Shaping a minibinder against FlgD

Our starting design is a helical minibinder of 90 residues, set against FlgD, a flagellar basal-body rod modification protein from Pseudomonadota. Its long first helix lies along the target's helices, and its fourth meets the target's C-terminal stretch. Every structure and effect on binding here is a computational prediction, not a measurement.

The target: MTTVNGTTSGSSTDSTSSNPTANLTDVSQLQNNFISLMVAQIQYQDPTDPVDSTQFVNQYSQLSQVQSLENLNTIQKNSLVLADNLQNLTAAGLVGHQVMVSADSLSLDAAAIDGQVQLEHASTSTTLKLTSSATGEVTEVALGPQEAGTVMFTVDPEKLGLAPGKYAVEVQTSSGEKPKVEIGGKVSNVRVSSNGPVLDVDGVGSVPFYNIVEFGSGAA

The starting binder: SIEEQKKRVGKLYLLLFLVLFILALQHTPNKKWALRAFDIAIDMYEKLGEEEEANEFREAKKKVEKGEMSRNELFRLLFRMNIETYKELR

Backbone model:
Amino acid sequence: MTTVNGTTSGSSTDSTSSNPTANLTDVSQLQNNFISLMVAQIQYQDPTDPVDSTQFVNQYSQLSQVQSLENLNTIQKNSLVLADNLQNLTAAGLVGHQVMVSADSLSLDAAAIDGQVQLEHASTSTTLKLTSSATGEVTEVALGPQEAGTVMFTVDPEKLGLAPGKYAVEVQTSSGEKPKVEIGGKVSNVRVSSNGPVLDVDGVGSVPFYNIVEFGSGAA
Amino acid sequence: SIEEQKKRVGKLYLLLFLVLFILALQHTPNKKWALRAFDIAIDMYEKLGEEEEANEFREAKKKVEKGEMSRNELFRLLFRMNIETYKELR
Repeated sequence: MTTVNGTTSGSSTDSTSSNPTANLTDVSQLQNNFISLMVAQIQYQDPTDPVDSTQFVNQYSQLSQVQSLENLNTIQKNSLVLADNLQNLTAAGLVGHQVMVSADSLSLDAAAIDGQVQLEHASTSTTLKLTSSATGEVTEVALGPQEAGTVMFTVDPEKLGLAPGKYAVEVQTSSGEKPKVEIGGKVSNVRVSSNGPVLDVDGVGSVPFYNIVEFGSGAA
Repeated sequence: SIEEQKKRVGKLYLLLFLVLFILALQHTPNKKWALRAFDIAIDMYEKLGEEEEANEFREAKKKVEKGEMSRNELFRLLFRMNIETYKELR
């Protein structure tokens, strides 16, 4: 049993859960004290949430008792609903916080926008390209030679002579790598949609929750 | 088949665990708590046969133990894994 590595003795199968195949399907062997700590964190965030921590723990405990495909299907559907609700809670906690999001476009006004890319390989010539959605005009910003790792940049509309509006953004490298562009902005709003939470991010616009790549949660 | 469905449920439980890990780190991260969370995630990835992901978490755990992993690096890892798993299940 790998309770510090995952699970404890104290759920559906007592202290006898040493069967490796049964351990995967008996996720109720997961660490009860870890789950209890996690549940407390969820309850702290939103006491009016329709997804309740007791229900979450109960769903974990029920997996080991599955005896039919029909019951397993029901558990899967209920667990996916729970995961969607927890994702909404995670996203709602981001309002007012600075995040980095993966984005193909910017929404410029007068304020400078910070961005970055993650390079897997060094690049001898790295270029940021901005294409106006309104005019099609391309503005190139040379970032120069870069080592592998995080490459930071700033888009300053005043210095680059860029009018307010939407711009497609991409980074080109000499290595042939086409990294995802990550843009920093404050989350101003979160909406629920049929495809998951959608964030409104200053300087970017509306992006799916799953475009988030980092956030400065330490500043709360 | 029952085996395929149980594998999907295992991935759903992994997803739920990753969401809880992210939520806990948004509020009051504790190094000892985080290391226990890593061990659980590694075990779940191993049982699902996701060796590359398990190795990524082992390396991240080592960095956290040494104080060499920033809060943002940890969140980036957890968010990426969460989002990838979520997309596979949707």

Binder Leu12, Leu16 and Leu20 rest on target residues including Leu80, Leu82 and Met38. Binder Phe79 lies against target Phe209, Ile212 and Phe215, and binder Arg76 forms salt bridges with target Glu182 and Glu214. All mutations are in the binder, and each mutant is built on the current lead.

We begin with Leu12→Lys + Lys87→Ile, which shows a predicted loss of affinity against the starting design. Leu12 sits on target Gln76, Ser79 and Leu80, while Lys87 has no lasting partner. The mutant cannot be placed reliably, but a charge in that leucine's seat is a plausible cost.

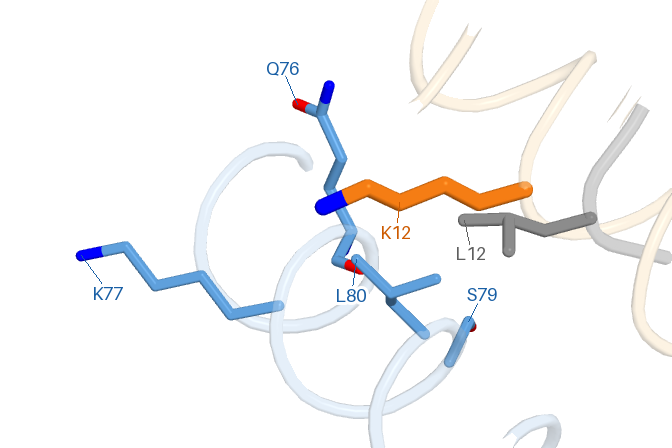
Leu12→Lys beside target Gln76, Ser79 and Leu80, with the old side chain gray, the new one orange and the target's residues blue. Each close-up shows one of several predicted models, with close polar atoms joined by dashes; the discussion ignores those that don't recur across predictions.

Ala24→Gln + Thr28→Leu + Ile40→Tyr is predicted to be neutral for binding. None of the original residues steadily touches the target, and the mutant's placement is too uncertain to read.

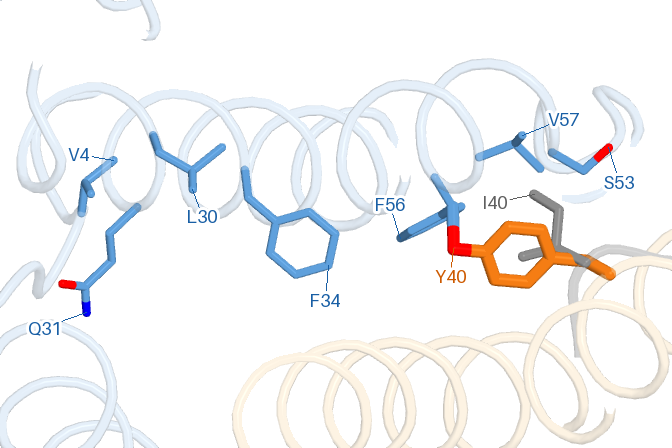
Ile40→Tyr with target Phe34, Ser53 and Phe56.

With Leu15→Glu + Ile40→Val + Phe75→His, predicted binding drops. Leu15 touches target Ala83 and Phe75 touches target Phe215, so both nonpolar contacts turn polar. Without a dependable pose, we cannot assign blame.

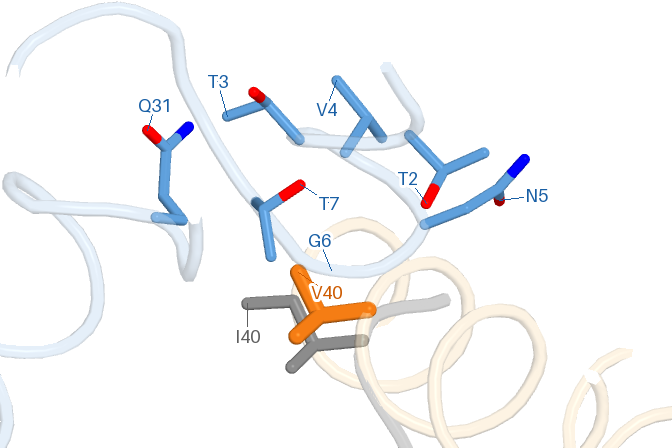
Ile40→Val, laid onto the earlier design's pose, with target Val4, Asn5 and Gln31.

The binder carrying Ala24→Glu + Ile83→Glu + Leu89→Gln shows a predicted loss of affinity. Only Ile83 has a steady partner, target Tyr210. A carboxylate may suit that ring poorly, though the pose is again uncertain.

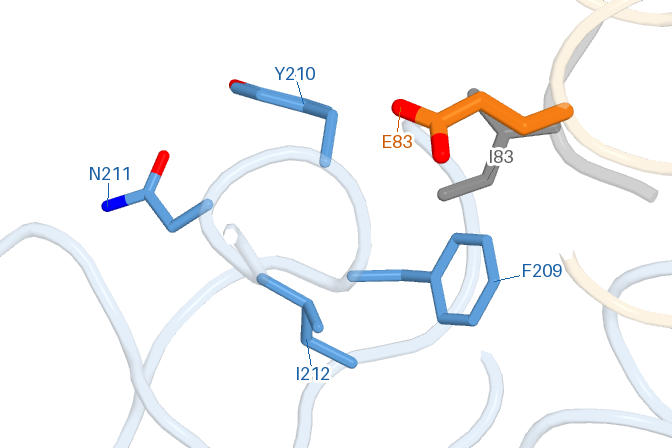
Ile83→Glu with target Phe209, Tyr210 and Ile212.

Val19→Leu + Lys47→Ala is predicted to help binding. In the first helix, the longer Leu19 keeps valine's contacts with target Leu86 and Gln87 and also reaches Phe209. In the second, Ala47 meets target Tyr60, where lysine had no steady contact. Better nonpolar filling is a likely explanation, though the mutations are not separated. Both carry forward in the current lead.

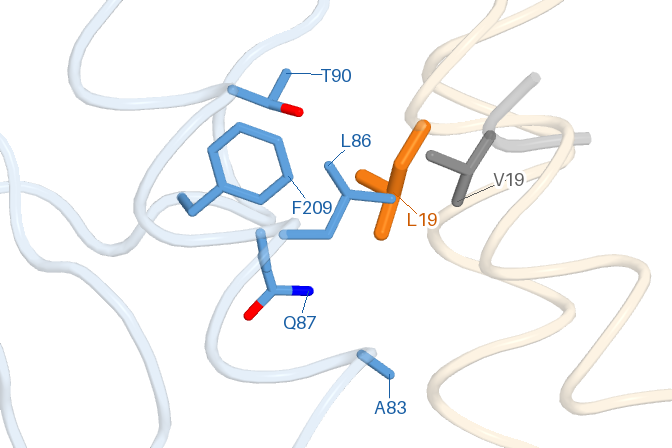
Val19→Leu with target Leu86, Gln87 and Phe209.

Given Asp43→Ala + Leu48→Val, predicted binding stays level. Alanine gives up a hydrogen bond to target Ser53, while valine still touches target Tyr60. That hydrogen bond looks dispensable.

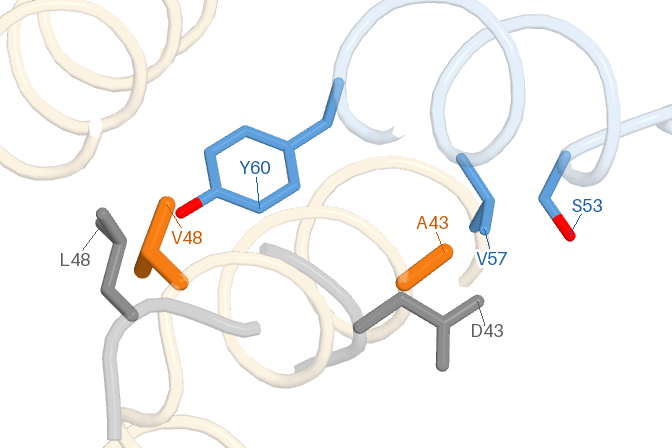
Asp43→Ala + Leu48→Val with target Ser53, Val57 and Tyr60.

Compared with the current lead, Ile2→Glu + Leu23→Asn + Ala47→Lys shows a large predicted loss of affinity. In the lead, Ile2 lies near target Leu69 and Leu72, Leu23 against target Leu89, and Ala47 against target Tyr60. No reliable pose emerges. Asparagine at 23, a polar group on the first helix's greasy face, is a reasonable suspect.

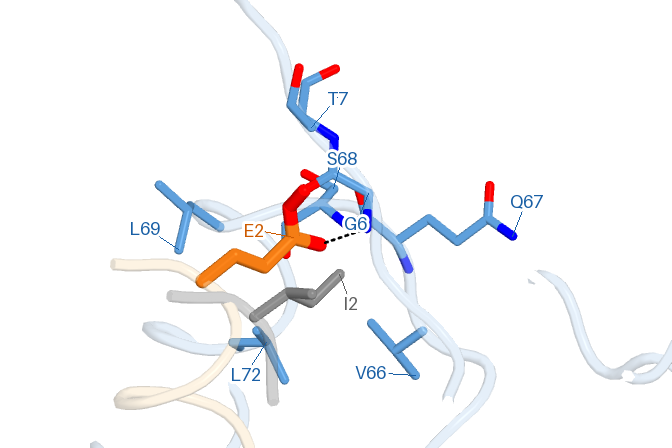
Ile2→Glu with target Gln67, Ser68, Leu69 and Leu72.

Gln26→Glu + Asn72→Leu is predicted to hurt binding. Glu26 leaves target Phe215 and only grazes Thr90 and Gly93. Leu72, in the binder's fourth helix, cannot make asparagine's hydrogen bond to target Glu214. Binder Leu19 also loses target Phe209. A charge facing a largely nonpolar patch may be the trouble.

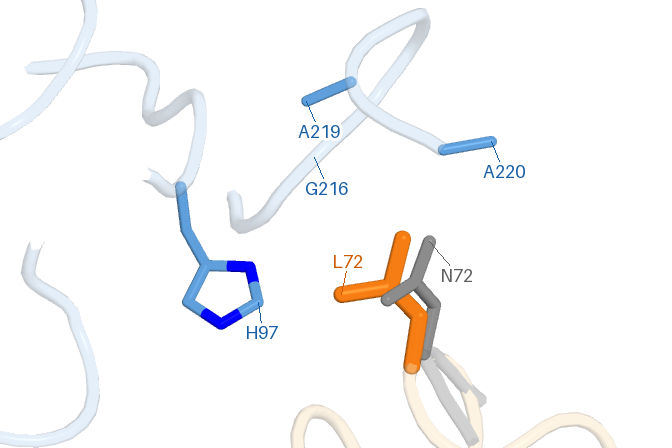
Asn72→Leu, with the old binder laid onto the new pose, near target His97 and Gly216.

With Gln5→Leu + Phe79→Pro, predicted binding drops. Leu5 still touches target Gln76 but cannot hydrogen-bond to it. Pro79 gives up phenylalanine's spread across target Phe209, Ile212, Val213 and Glu214, touching only Phe215. Losing the ring and putting proline into a helix probably outweighs a new salt bridge from binder Arg90 to target Asp84.

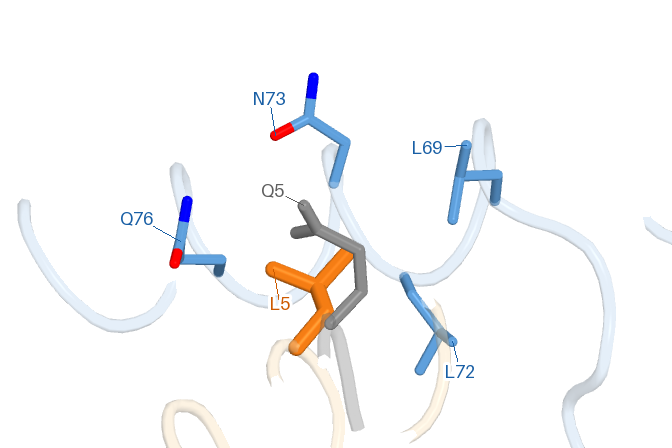
Gln5→Leu with target Leu69, Leu72, Asn73 and Gln76.

The binder carrying Ile2→Glu + Gln26→Ile + Phe75→Ser shows a large predicted gain in affinity. Glu2 keeps most of isoleucine's contacts and hydrogen-bonds to the backbone of target Ser68. Ile26 retains target Phe215 and adds Gly93, Leu94 and His97, a patch suited to a nonpolar side chain. Ser75 hydrogen-bonds to the backbone of target Phe215, and binder Leu25 and Phe79 now touch that residue too, perhaps because the small serine leaves room.

No single mutation can claim the credit, and all three carry forward in the current lead. Glu2 also appeared in the earlier large loss, which strengthens our suspicion of Asn23.

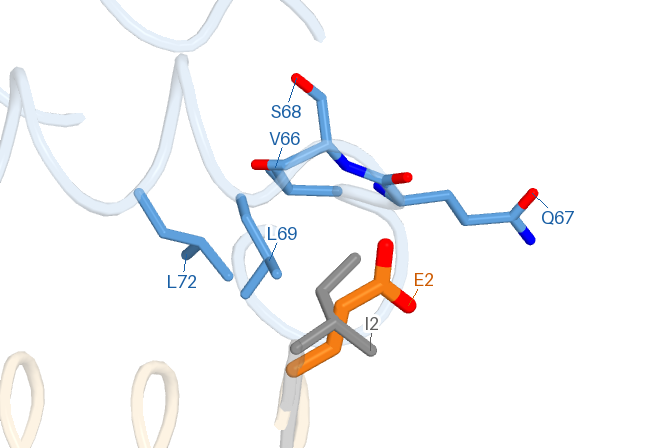
Ile2→Glu with target Gln67, Ser68, Leu69 and Leu72.

Gln5→Phe + Leu16→Ile + Arg71→His is predicted to be neutral. Phe5 trades target Leu69 for Asn73 and Gln76, and Ile16 trades target Phe34 and Met38 for Ile35, Ser79 and Leu86. His71 adds hydrogen bonds to the target backbone at Phe215 and Ser217, while binder Glu2 and Arg8 lose theirs. Gains and losses may simply cancel.

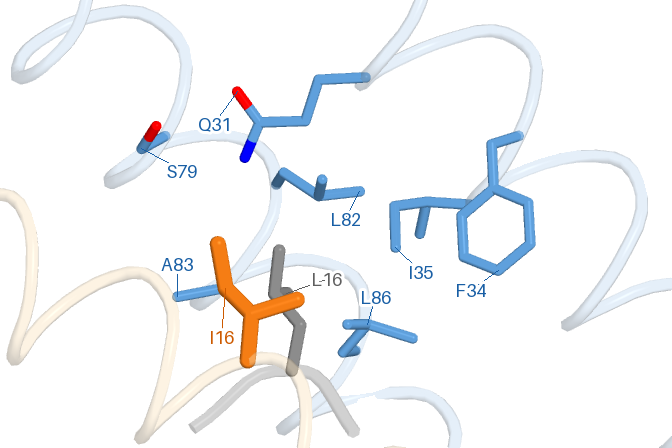
Leu16→Ile with target Phe34, Ile35, Leu82 and Leu86.

Given Lys6→Leu + Leu48→Val, predicted binding holds level. Leu6 forfeits lysine's hydrogen bonds to the target backbone at Ser64 and Val66, but it joins Val48 against target Tyr60. Nonpolar contact may compensate.

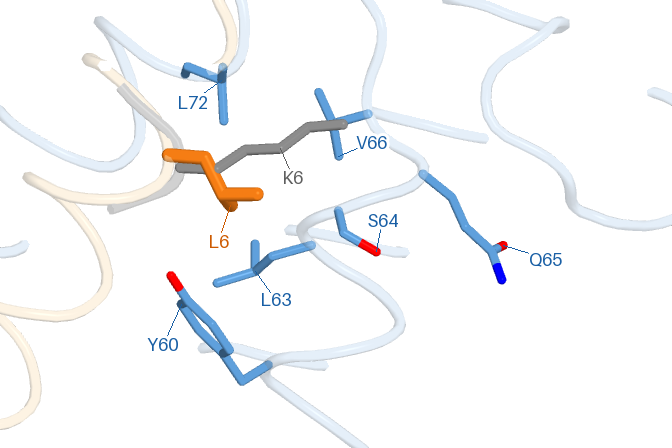
Lys6→Leu with target Tyr60, Leu63, Ser64 and Val66.

Ala37→Gly + Ala47→Lys shows no predicted change in affinity. Position 37 stays clear of the target, and Lys47 rests on target Tyr60, which alanine only brushes in this lead. Since lysine is tolerated here, the earlier gain more likely came from Leu19.

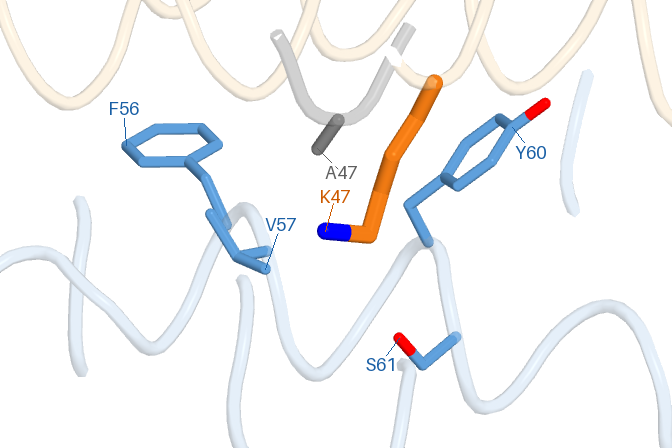
Ala47→Lys with target Phe56, Val57 and Tyr60.

Arg8→His + Leu15→Gln is neutral for predicted binding. His8 touches target Gln76 without arginine's hydrogen bond, and Gln15, like leucine, only skims target Ala83. Both positions appear peripheral.

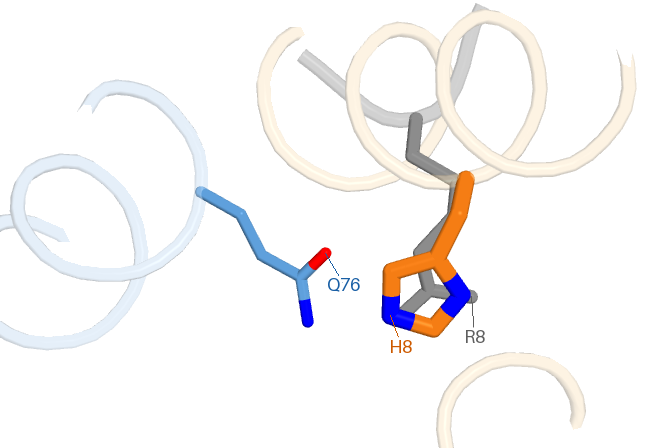
Arg8→His beside target Gln76.

With Ser1→Met + Ile83→Trp, predicted binding stays level. Position 1 hardly reaches target Leu69 either way, and tryptophan sits on target Tyr210 as isoleucine does. The extra bulk finds no further partner.

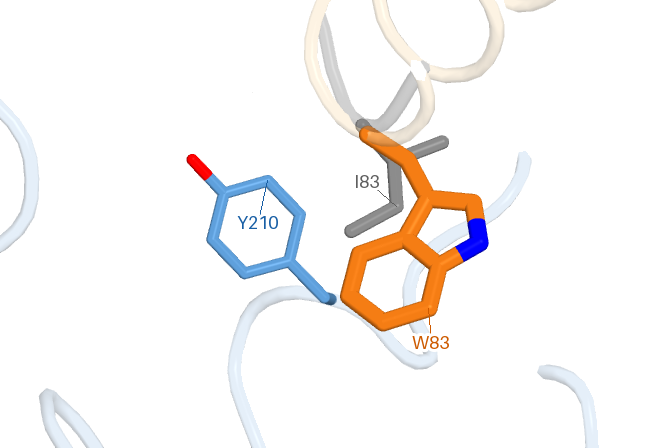
Ile83→Trp beside target Tyr210.

The binder carrying Ala47→Lys + Arg71→His + Asn72→Asp shows no change in predicted affinity. Lys47 again meets target Tyr60, and His71 again bonds to the target backbone. Asp72 replaces a hydrogen bond to target Glu214 with a nearby like charge, at no evident net cost.

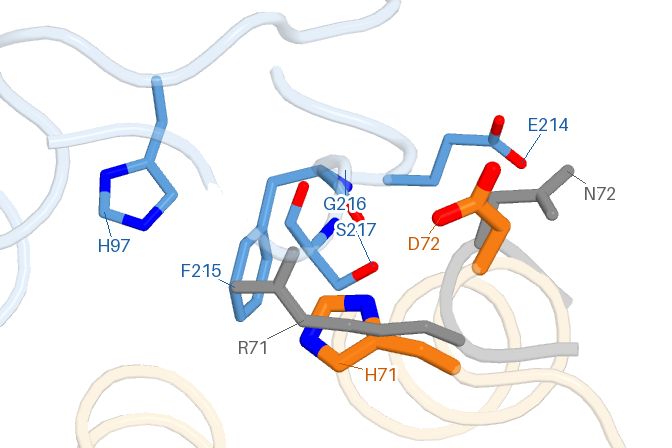
Arg71→His + Asn72→Asp with target Glu214, Phe215 and Ser217.

Ala41→Thr + Asn72→Asp + Glu84→Lys is predicted to be neutral. Binder positions 41 and 84 have no steady partners before or after. Asp72 again sits near target Glu214, this time without His71, so any repulsion seems mild.

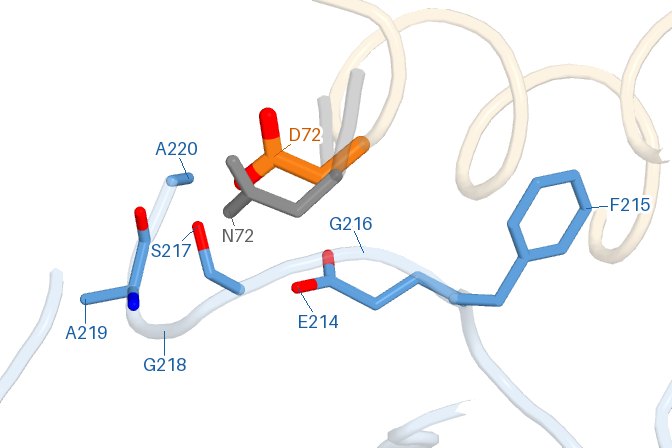
Asn72→Asp with target Glu214, Phe215 and Gly216.

Given Val9→Ile + Asn72→Asp, predicted binding stays level. Ile9 keeps target Ile75 and exchanges Leu63 for Leu72 and Gln76, a similar nonpolar seat. Asp72 loses its hydrogen bond as before, which suggests that bond matters little.

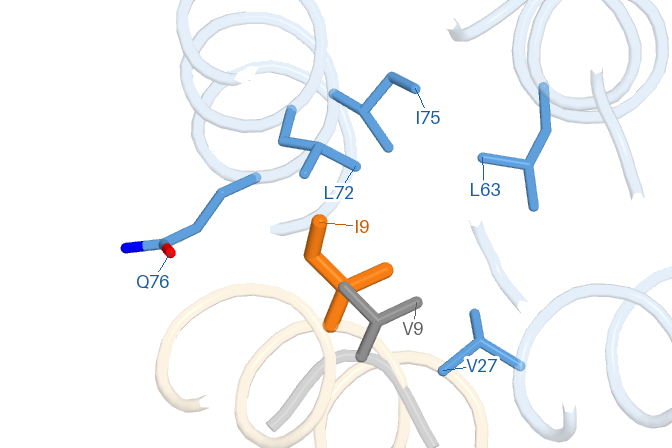
Val9→Ile with target Leu63, Leu72, Ile75 and Gln76.

The best design overall therefore carries Ile2→Glu + Val19→Leu + Gln26→Ile + Lys47→Ala + Phe75→Ser. It is predicted to bind far better than the start, with a confidently modelled interface.

Its sequence: SEEEQKKRVGKLYLLLFLLLFILALIHTPNKKWALRAFDIAIDMYEALGEEEEANEFREAKKKVEKGEMSRNELSRLLFRMNIETYKELR

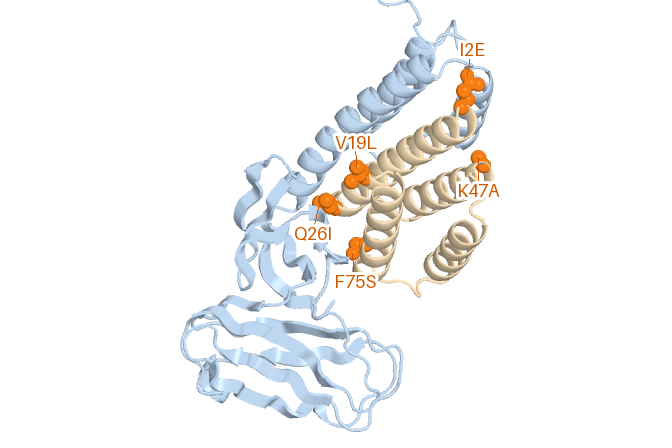
The final complex, with the target pale blue, the binder pale orange and the side chains that differ from the start as orange spheres.

So what does this target want? The predictions favor a continuous aliphatic stripe along the binder's first helix, at positions 9, 12, 16, 19, 23 and 26. Leucine at 19 reaches target Phe209, and isoleucine at 26 fits between target Leu94, His97 and Phe215. On the fourth helix, they favor phenylalanine at 79, a hydrophobic side chain at 83 against target Tyr210, and a small hydrogen-bonding serine at 75. Binder Arg76 pairs with target Glu182 and Glu214, though it was never varied.

Binder positions 5, 6, 8, 43, 47, 48 and 71 look forgiving, and 72 accepts asparagine or aspartate. Because mutations came in groups, the warnings are inferences, but the predictions favor avoiding charge at 12, 26 and 83, a polar residue at 23, and proline at 79.